The target is a type III secretion system (T3SS) SseB-like protein from Pseudonocardiaceae.

Target sequence: MLMREPGLLGELVRRLNLAGGQAAYHSEEGVLVITAWRDDQLEPPVRLFVDESALEQHLPLLYSDAAALWPNSDRVAGAFNLLSVHIEETVLTRKPGQTDLVLDRDGRVPEWVRPGDGT

Starting antibody Fv: VH: QVQLVQSGAEVKKPGSSVKVSCKASGGIFRNYVYSWVRQAPGQGLEYLGWIVPKFDETKYNEKFKGRVTITADKSTSTAYMELSSLRSEDTAVYYCAREALIKDKSGTFDYYWGQGTMVTVSS VL: DVVMTQSPLSLPVTLGQPASISCRSSQSLVDDYGFSYLYWFQQRPGQSPRRLIYKVSNRDSGVPDRFSGSGSGTDFTLKISRVEAEDVGVYYCMQSFEEPFTFGQGTKLEIK

Predicted starting complex, target first:
């Protein structure tokens, strides 16, 4: 029986759920779907798109933005904790029409996807 | 309004334990770092440790060699610090403080101290 | 433990004049990304401490702009451009680069 290391997306899902989210990875769409946060149902659900290579590259830099009283000697675990806090605040303050979040090249703070340019 | 309200002053004998409470109001309790700092009479500040209730994560100043236990009760929005095997040099004012885990939109961390709890250790 | 050394330990100042407090750490407080984990606190007589400055030079909300912080590596400075009567108290630097967090000995600012 082969044991595999958890992927970065799996670790992110675990941390989001520890922070109070109800998150799952939807492999067919390649997206994390968050259906609730604490006692708040999210309708429609939030879809979180993660560029996994950008996440890996920027995760340590995210930790440098931590609170003064919360240095964590395991900077990778600390970065995941901090990222889950940023995602929670972004989700809980969403406006009508905001459903899709990206965590991509800058990797530090999630951003709502704007509607396409439409031309 | 944000407040940290600590339990009242205590007089303890050497070898006993003390548990100081820090009740928080304002904000979501688990979204902060709760720290404990003490100040002996006429002396400076000494850091004891911290807890992040969201992740049940703690760190302690090893100087105290496991005499300090820091906990949090999310249901009552209260942080606790327990110091065991008290000595006369543990006589101090004990402060709790809290800091928001991330900056607010103005770019600052929400940061407050409790009023302090005097603990006197004497025979 | 990281040792934080302040000077002077006692600072009598004339109202309206500048004041400067030095803090030196026993090791660098700079991470690999250039951030320094140095903080300044004020404790007025009979009160709980209050944070003035975080990460070297950033003023907390409600802190007057006559307070400024600077420095890098192991040497840091808190400046008060024009001392006012309400500035009386003890000032502490603190590092959070390495556990346990440690404070300087304090600098007592008094009006002469």
């Amino acid at each position: 029986m082969l044991m595999r290391e958890p992927g970065l997306l799996g670790e992110l899902v675990r941390r989001l759920n520890l922070a109070g989210g109800q998150a799952a990875y939807h492999s067919e769409e390649g997206v994390l779907v968050i259906t609730a946060w604490r006692d708040d149902q999210l309708e429609p659900p939030v879809r979180l798109f993660v560029d996994e290579s950008a996440l890996e590259q920027h995760l340590p830099l995210l930790y440098s933005d931590a609170a003064a009283l919360w240095p964590n000697s395991d900077r990778v675990a600390g970065a995941f904790n901090l990222l889950s806090v940023h995602i929670e605040e972004t989700v809980l303050t969403r406006k009508p029409g905001q459903t899709d979040l990206v965590l991509d090249r800058d990797g530090r703070v999630p951003e709502w996807v704007r509607p396409g340019d439409g031309t | 309004q944000v407040q940290l309200v600590q339990s009242g002053a205590e007089v303890k004998k050497p070898g006993s334990s003390v548990k100081v409470s820090c009740k928080a109001s304002g904000g979501i309790f688990r979204n902060y770092v709760y720290s404990w700092v003490r100040q002996a009479p006429g002396q400076g500040l000494e850091y004891l440790g911290w807890i992040v209730p969201k992740f049940d994560e703690t760190k302690y100043n090893e100087k105290f060699k496991g005499r300090v236990t820091i906990t949090a009760d999310k249901s009552t929005s209260t942080a606790y610090m327990e110091l065991s095997s008290l000595r006369s040099e543990d006589t101090a004012v004990y402060y709790c403080a809290r800091e928001a885990l991330i900056k607010d939109k103005s770019g600052t961390f929400d940061y407050y101290w409790g009023q302090g709890t005097m603990v006197t250790v004497s025979s | 433990d990281v040792v934080m050394t302040q000077s002077p330990l006692s600072l009598p100042v004339t109202l309206g004049q500048p004041a400067s407090i030095s803090c030196r750490s026993s090791q660098s407080l700079v991470d690999d990304y250039g951030f320094s984990y140095l903080y300044w606190f004020q404790q007025r007589p009979g009160q709980s401490p209050r944070r003035l400055i975080y990460k070297v030079s950033n003023r907390d909300s409600g802190v007057p702009d006559r307070f400024s912080g600077s420095g890098s590596g192991t040497d840091f400075t808190l400046k008060i451009s024009r001392v006012e009567a309400e500035d009386v108290g003890v000032y502490y630097c603190m590092q959070s680069f390495e556990e346990p967090f440690t404070f300087g000995q304090g600098t007592k600012l008094e009006i002469k």

All structures and binding effects described here are computed rather than measured, and experiments might show otherwise.

The first swap, H:glutamate 99 to tyrosine, scores below the starting design. (H: and L: mark the binder's heavy and light chains, each numbered sequentially; target residues have no prefix.) From CDR-H3, H:Glu99 lies against Ala67, Ala68 and Leu69 and hydrogen-bonds to the backbone of the last two. The variant cannot be placed reliably on the target, perhaps because the bulky ring fails to reproduce those bonds. The start remains the working design.

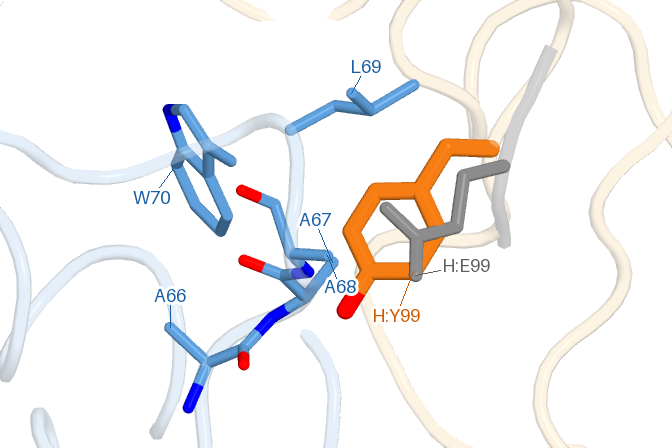
H:glutamate 99 to tyrosine is overlaid on the earlier pose near Ala67, Ala68 and Leu69, with the old side chain gray, the new one orange and target residues blue. Only one of the repeated predictions is pictured each time, with dashes for its possible hydrogen bonds; the text follows the consensus of the predictions, so the two can differ.

Changing H:glutamate 99 to arginine is also expected to hurt. Again no dependable pose emerges. Arginine's side chain donates hydrogen bonds where glutamate's accepts them, and in this sequence it apparently finds nothing to replace the bonds to Ala68 and Leu69.

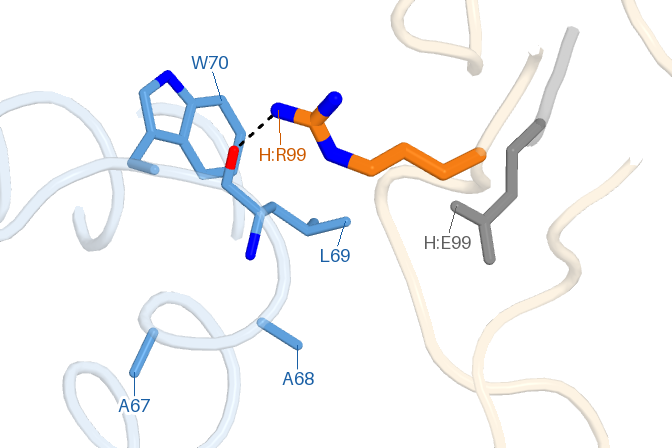
H:glutamate 99 to arginine is shown beside target Ala67, Ala68, Leu69 and Trp70.

In CDR-L3, L:phenylalanine 101 to valine is predicted to be tolerated, without gain. The ring touches both Leu69 and Pro71, while valine reaches only Leu69. A smaller nonpolar group seems sufficient, but the working design keeps phenylalanine.

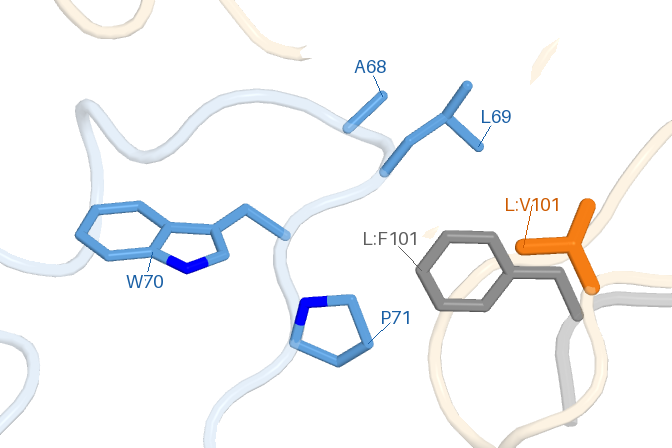
L:phenylalanine 101 to valine appears with target Leu69 and Pro71.

With L:glutamate 99 to tryptophan, computed binding goes up. This CDR-L3 glutamate only grazes Pro71, whereas the indole rests against it, a pairing that suits proline's nonpolar ring. H:Lys59 also gains contact with Pro71 and a salt bridge to Asp74, and H:Phe55 meets Ser84. In exchange, H:Val33 and H:Phe55 draw away from Trp70, and H:Glu99 loses its packing against Ala68. The benefit may therefore reflect a wider adjustment as well as the new ring. The swap enters the working design.

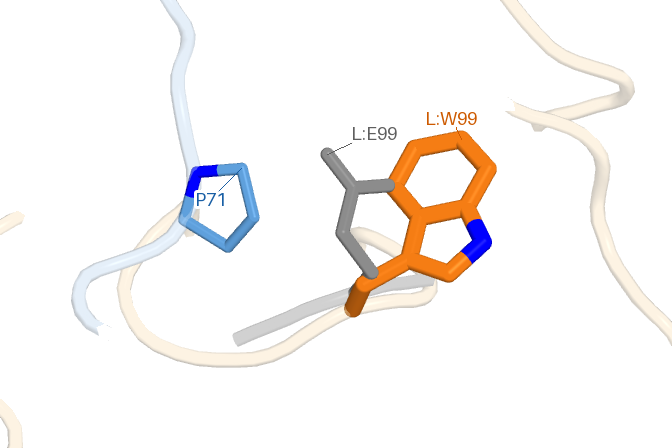
L:glutamate 99 to tryptophan is shown at target Pro71, with the old binder overlaid on the new pose.

Swapping L:tyrosine 33 to serine leaves computed binding about level. The CDR-L1 tyrosine covers Pro60 and Leu61 on a target helix; serine just brushes Pro60, while L:Tyr39 picks up Ala68. The ring's contacts appear dispensable, though the swap is not adopted.

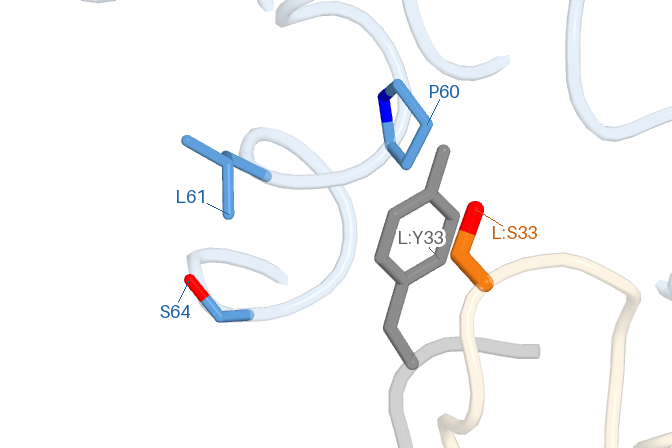
L:tyrosine 33 to serine faces target Pro60, Leu61 and Ser64.

Shortening H:valine 33 to alanine, in CDR-H1, is expected to enhance affinity. Valine by now hardly reaches Trp70, whereas alanine sits against Leu69. L:Tyr39 and L:Phe101 gain contact with Ala68, although H:Phe55 loses Ser84 and H:Leu101 loses Trp70 and Val85. Removing the branched side chain may let the target loop bearing Ala68 and Leu69 settle between the two chains. Alanine is carried forward.

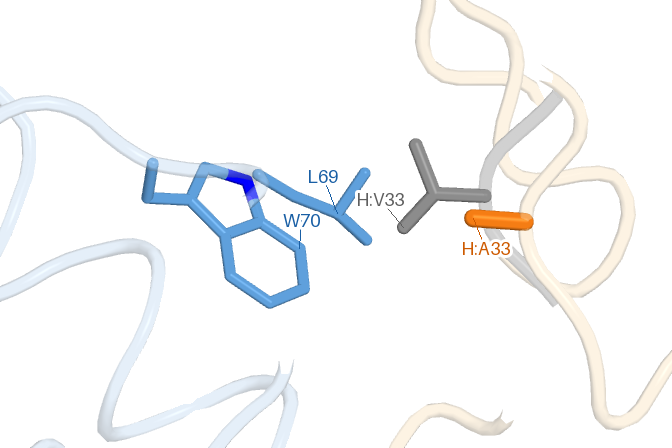
H:valine 33 to alanine is drawn with target Leu69 and Trp70.

The variant with H:tryptophan 50 to valine scores far below the working design. This CDR-H2 tryptophan presses against Leu69 and Trp70 and hydrogen-bonds to the Leu69 backbone. Valine offers neither the broad surface nor the side-chain donor, which probably explains why no reliable complex is obtained.

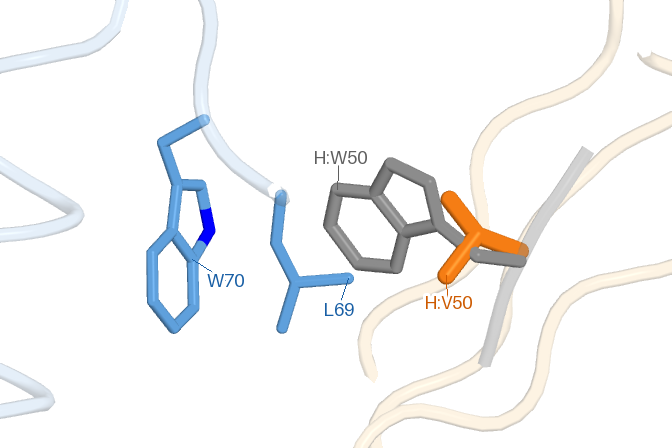
H:tryptophan 50 to valine is overlaid on the earlier pose beside target Leu69 and Trp70.

Turning L:phenylalanine 101 to glutamate is predicted to be severely damaging. The ring now contacts Ala68, Leu69 and Pro71, and with glutamate the binder's placement becomes uncertain. Since valine is tolerated in the starting design, the likely problem is the cost of burying a charge among nonpolar groups, more than the loss of the ring.

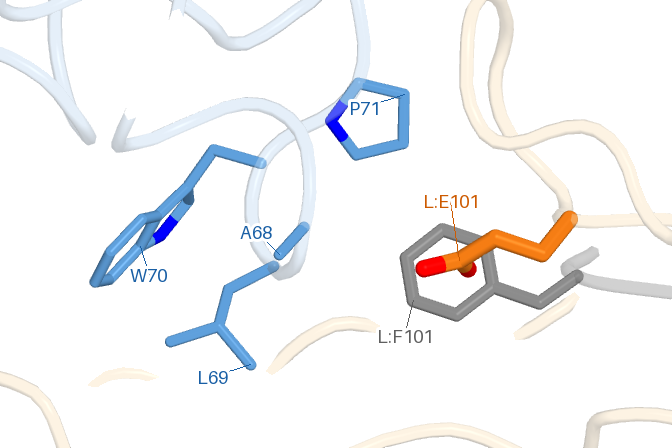
L:phenylalanine 101 to glutamate appears near target Ala68, Leu69 and Pro71.

Elsewhere in CDR-L3, L:phenylalanine 97 to valine makes little predicted difference. Packing against Asn72 disappears, as does the bond from H:Glu99 to Ala68, but the backbone-to-backbone hydrogen bond with Asn72 survives. That bond needs no particular side chain, which may account for the tolerance. Phenylalanine stays.

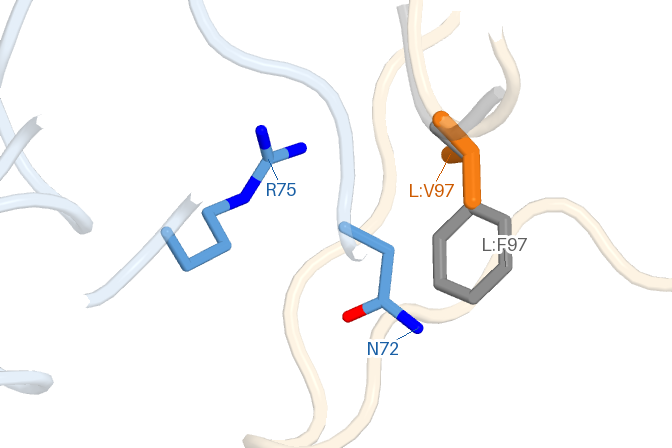
L:phenylalanine 97 to valine is shown with target Asn72 and Arg75.

Tried again in the present working design, H:glutamate 99 to arginine is expected to help. Glutamate here touches Ala67 and bonds to the Ala68 backbone. Arginine instead lies along Leu69 and bonds to the backbone of Asp65, as suits a long side chain tipped with hydrogen-bond donors. H:Val52 gains Trp70, H:Phe55 gains Leu18 and H:Leu101 gains Leu82, while H:Phe109 and L:Lys55 let go of Ala66.

The same swap scores below its parent when made in the starting design, which lacks only L:Trp99 and H:Ala33. One or both presumably create a fit that accommodates arginine, though no variant separates their roles. H:Arg99 is kept.

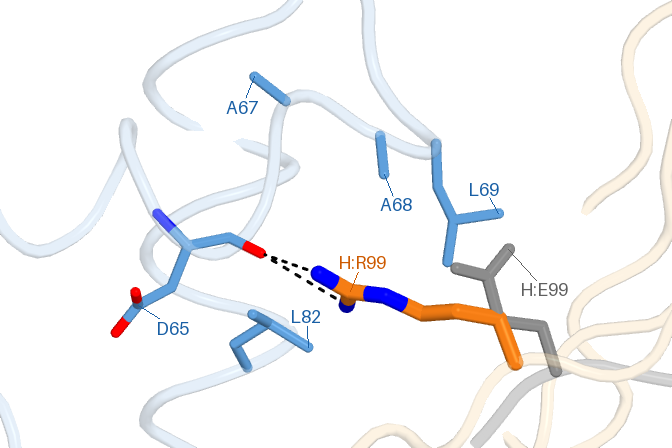
H:glutamate 99 to arginine is drawn among target Asp65, Ala67, Ala68 and Leu69.

Computed binding goes down sharply with H:lysine 54 to glutamate. The CDR-H2 lysine rests on Ala19 and Val85 and forms a salt bridge with Glu88, despite the positive Arg38 nearby. The variant has no trustworthy pose, but reversing the charge would plausibly turn attraction to Glu88 into repulsion.

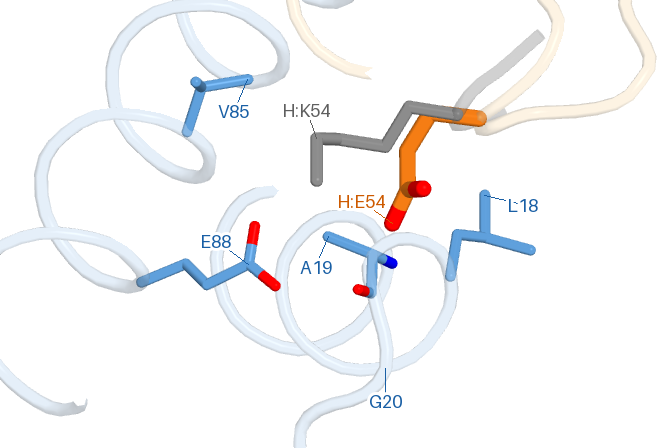
H:lysine 54 to glutamate is overlaid on the earlier pose near target Ala19, Val85 and Glu88.

In CDR-H1, H:arginine 30 to tryptophan is expected to reduce affinity. This arginine also pairs with Glu88 while lying close to Arg38. Tryptophan makes no lasting contact with the target, and elsewhere Tyr63 passes from L:Tyr37 to L:Tyr33. The salt bridge seems to be worth more than relief from the neighboring like charge.

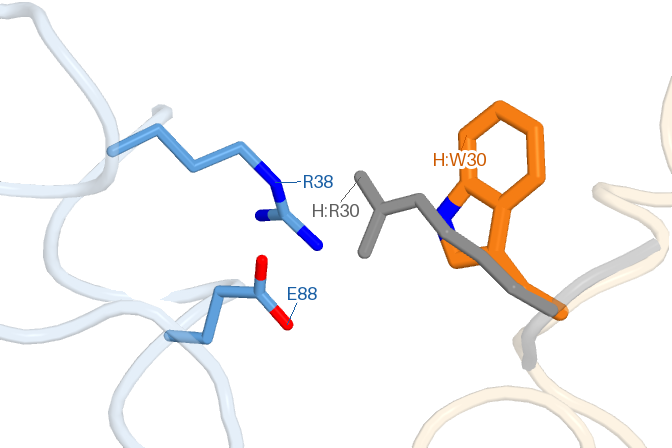
H:arginine 30 to tryptophan appears with target Arg38 and Glu88.

The swap of H:phenylalanine 109 to histidine scores below the working design. In CDR-H3, phenylalanine lies against Asp65 and Leu82. The smaller, more polar histidine loses Leu82 and only skims Asp65, although H:Lys103 gains packing there. Poorer nonpolar coverage of Leu82 is a likely cause.

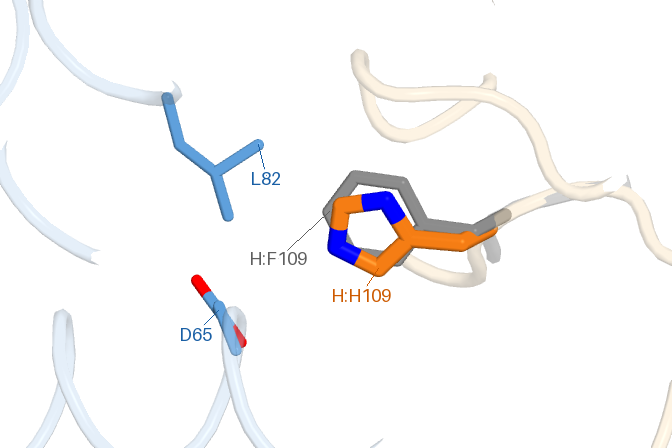
H:phenylalanine 109 to histidine is shown beside target Asp65 and Leu82.

In the same loop, H:lysine 103 to histidine is predicted to be damaging. Lysine forms a salt bridge with Asp65, close to the like charge of Arg108. Histidine, usually neutral, leans on His86 and Arg108 instead. L:Lys55 also loses its bond to the Ser64 backbone, and Tyr63 again shifts from L:Tyr37 to L:Tyr33. The new packing apparently cannot repay the lost polar interactions.

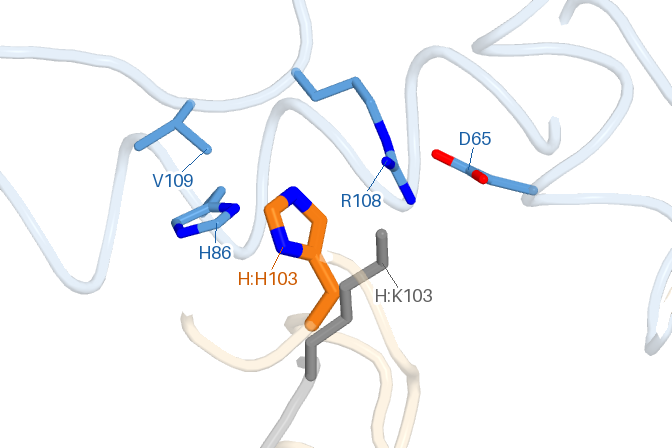
H:lysine 103 to histidine is drawn with target Asp65, His86 and Arg108.

Changing L:phenylalanine 101 to tyrosine is expected to hurt greatly. Tyrosine keeps Pro71 but trades packing against Ala68 and Leu69 for hydrogen bonds to the backbone of Leu69 and Trp70. H:Arg99 gains Ala68 and L:Asp32 pairs with Arg75, while H:Phe55 loses Leu18, and L:Tyr37 and L:Lys55 lose packing against Ser64. These mixed changes do not readily explain so large a drop. Taken with valine and glutamate, the result suggests a site that resists polar groups, even when they find partners.

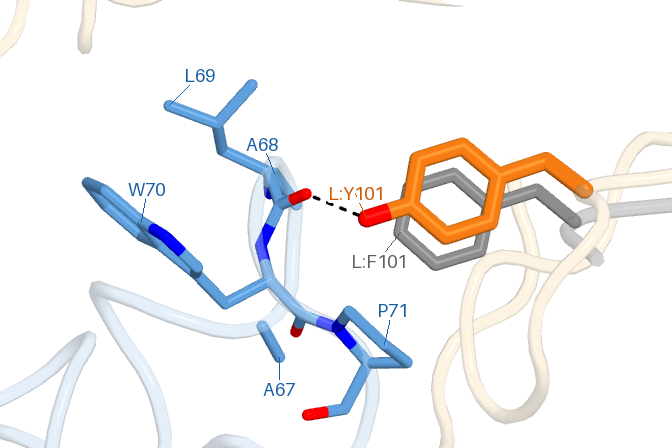
L:phenylalanine 101 to tyrosine faces target Ala68, Leu69, Trp70 and Pro71.

With H:phenylalanine 55 to asparagine, computed binding goes down. The CDR-H2 ring spans a largely nonpolar helical patch of Leu18, Ala19, Asn81 and Val85, whereas asparagine makes only glancing contact with Arg15 and Asn81. H:Arg30 and H:Asn31 gain interactions with Glu89, but L:Lys55 loses its Ser64 packing and its Asp65 salt bridge. Uncovering the patch probably contributes to the decline.

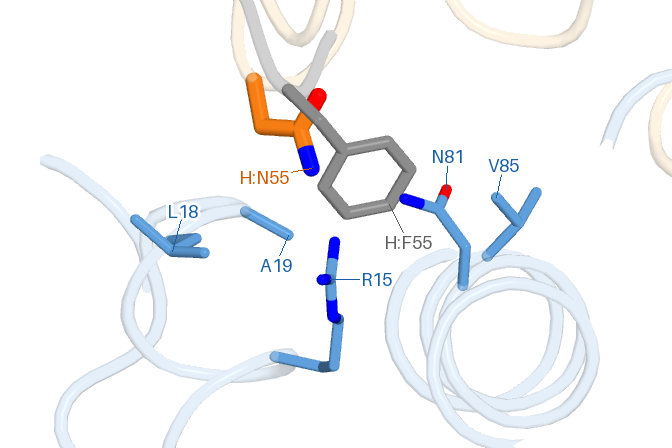
H:phenylalanine 55 to asparagine appears among target Leu18, Ala19, Asn81 and Val85.

Enlarging L:phenylalanine 97 to tryptophan is predicted to be neutral. The indole adds contact with Tyr63, and both the packing and the backbone bond at Asn72 persist, while L:Phe35 loses Pro60. As with valine, side-chain size seems to matter little here, and the working design is unchanged.

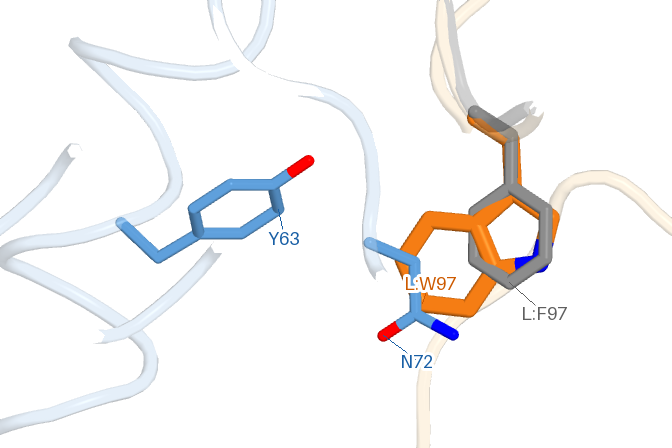
L:phenylalanine 97 to tryptophan is shown with target Tyr63 and Asn72.

The best design of the series combines L:glutamate 99 to tryptophan, H:valine 33 to alanine and H:glutamate 99 to arginine. It scores far above the start, and its interface is predicted with confidence.

Final sequence: VH: QVQLVQSGAEVKKPGSSVKVSCKASGGIFRNYAYSWVRQAPGQGLEYLGWIVPKFDETKYNEKFKGRVTITADKSTSTAYMELSSLRSEDTAVYYCARRALIKDKSGTFDYYWGQGTMVTVSS VL: DVVMTQSPLSLPVTLGQPASISCRSSQSLVDDYGFSYLYWFQQRPGQSPRRLIYKVSNRDSGVPDRFSGSGSGTDFTLKISRVEAEDVGVYYCMQSFEWPFTFGQGTKLEIK

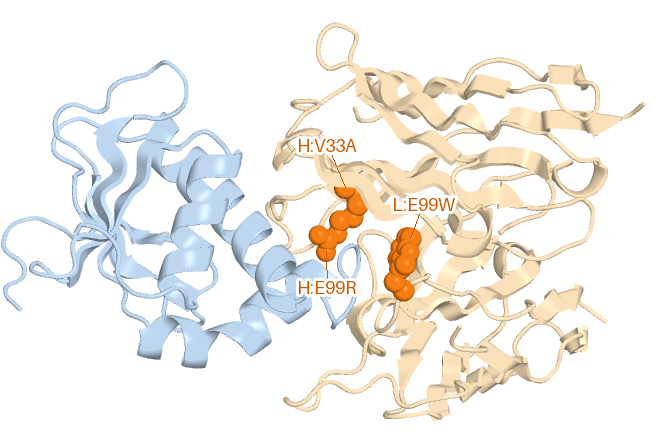
The whole final complex shows the target in pale blue and the binder in pale orange, with side chains that differ from the start as orange spheres.

Against this target, the predictions favor a close, mostly nonpolar fit around the loop from Ala68 to Pro71. That means tryptophan at H:50 against Leu69 and Trp70, a small alanine at H:33, tryptophan at L:99 on Pro71, and a nonpolar side chain at L:101. Arginine at H:99, reaching the Asp65 backbone, is favored with H:Ala33 and L:Trp99 in place, but not in the starting sequence. On the target's helices, the predictions favor phenylalanine at H:55 and H:109, along with positive charges at H:30 and H:54 for Glu88 and at H:103 for Asp65. Positions L:33 and L:97 accept the changes in size that were tried.

The largest predicted penalties come from shrinking H:Trp50, reversing the charge of H:Lys54, and placing glutamate or tyrosine at L:101. The predictions also argue against exchanging the salt bridges for aromatic side chains, or the two heavy-chain phenylalanines on the helices for smaller polar residues.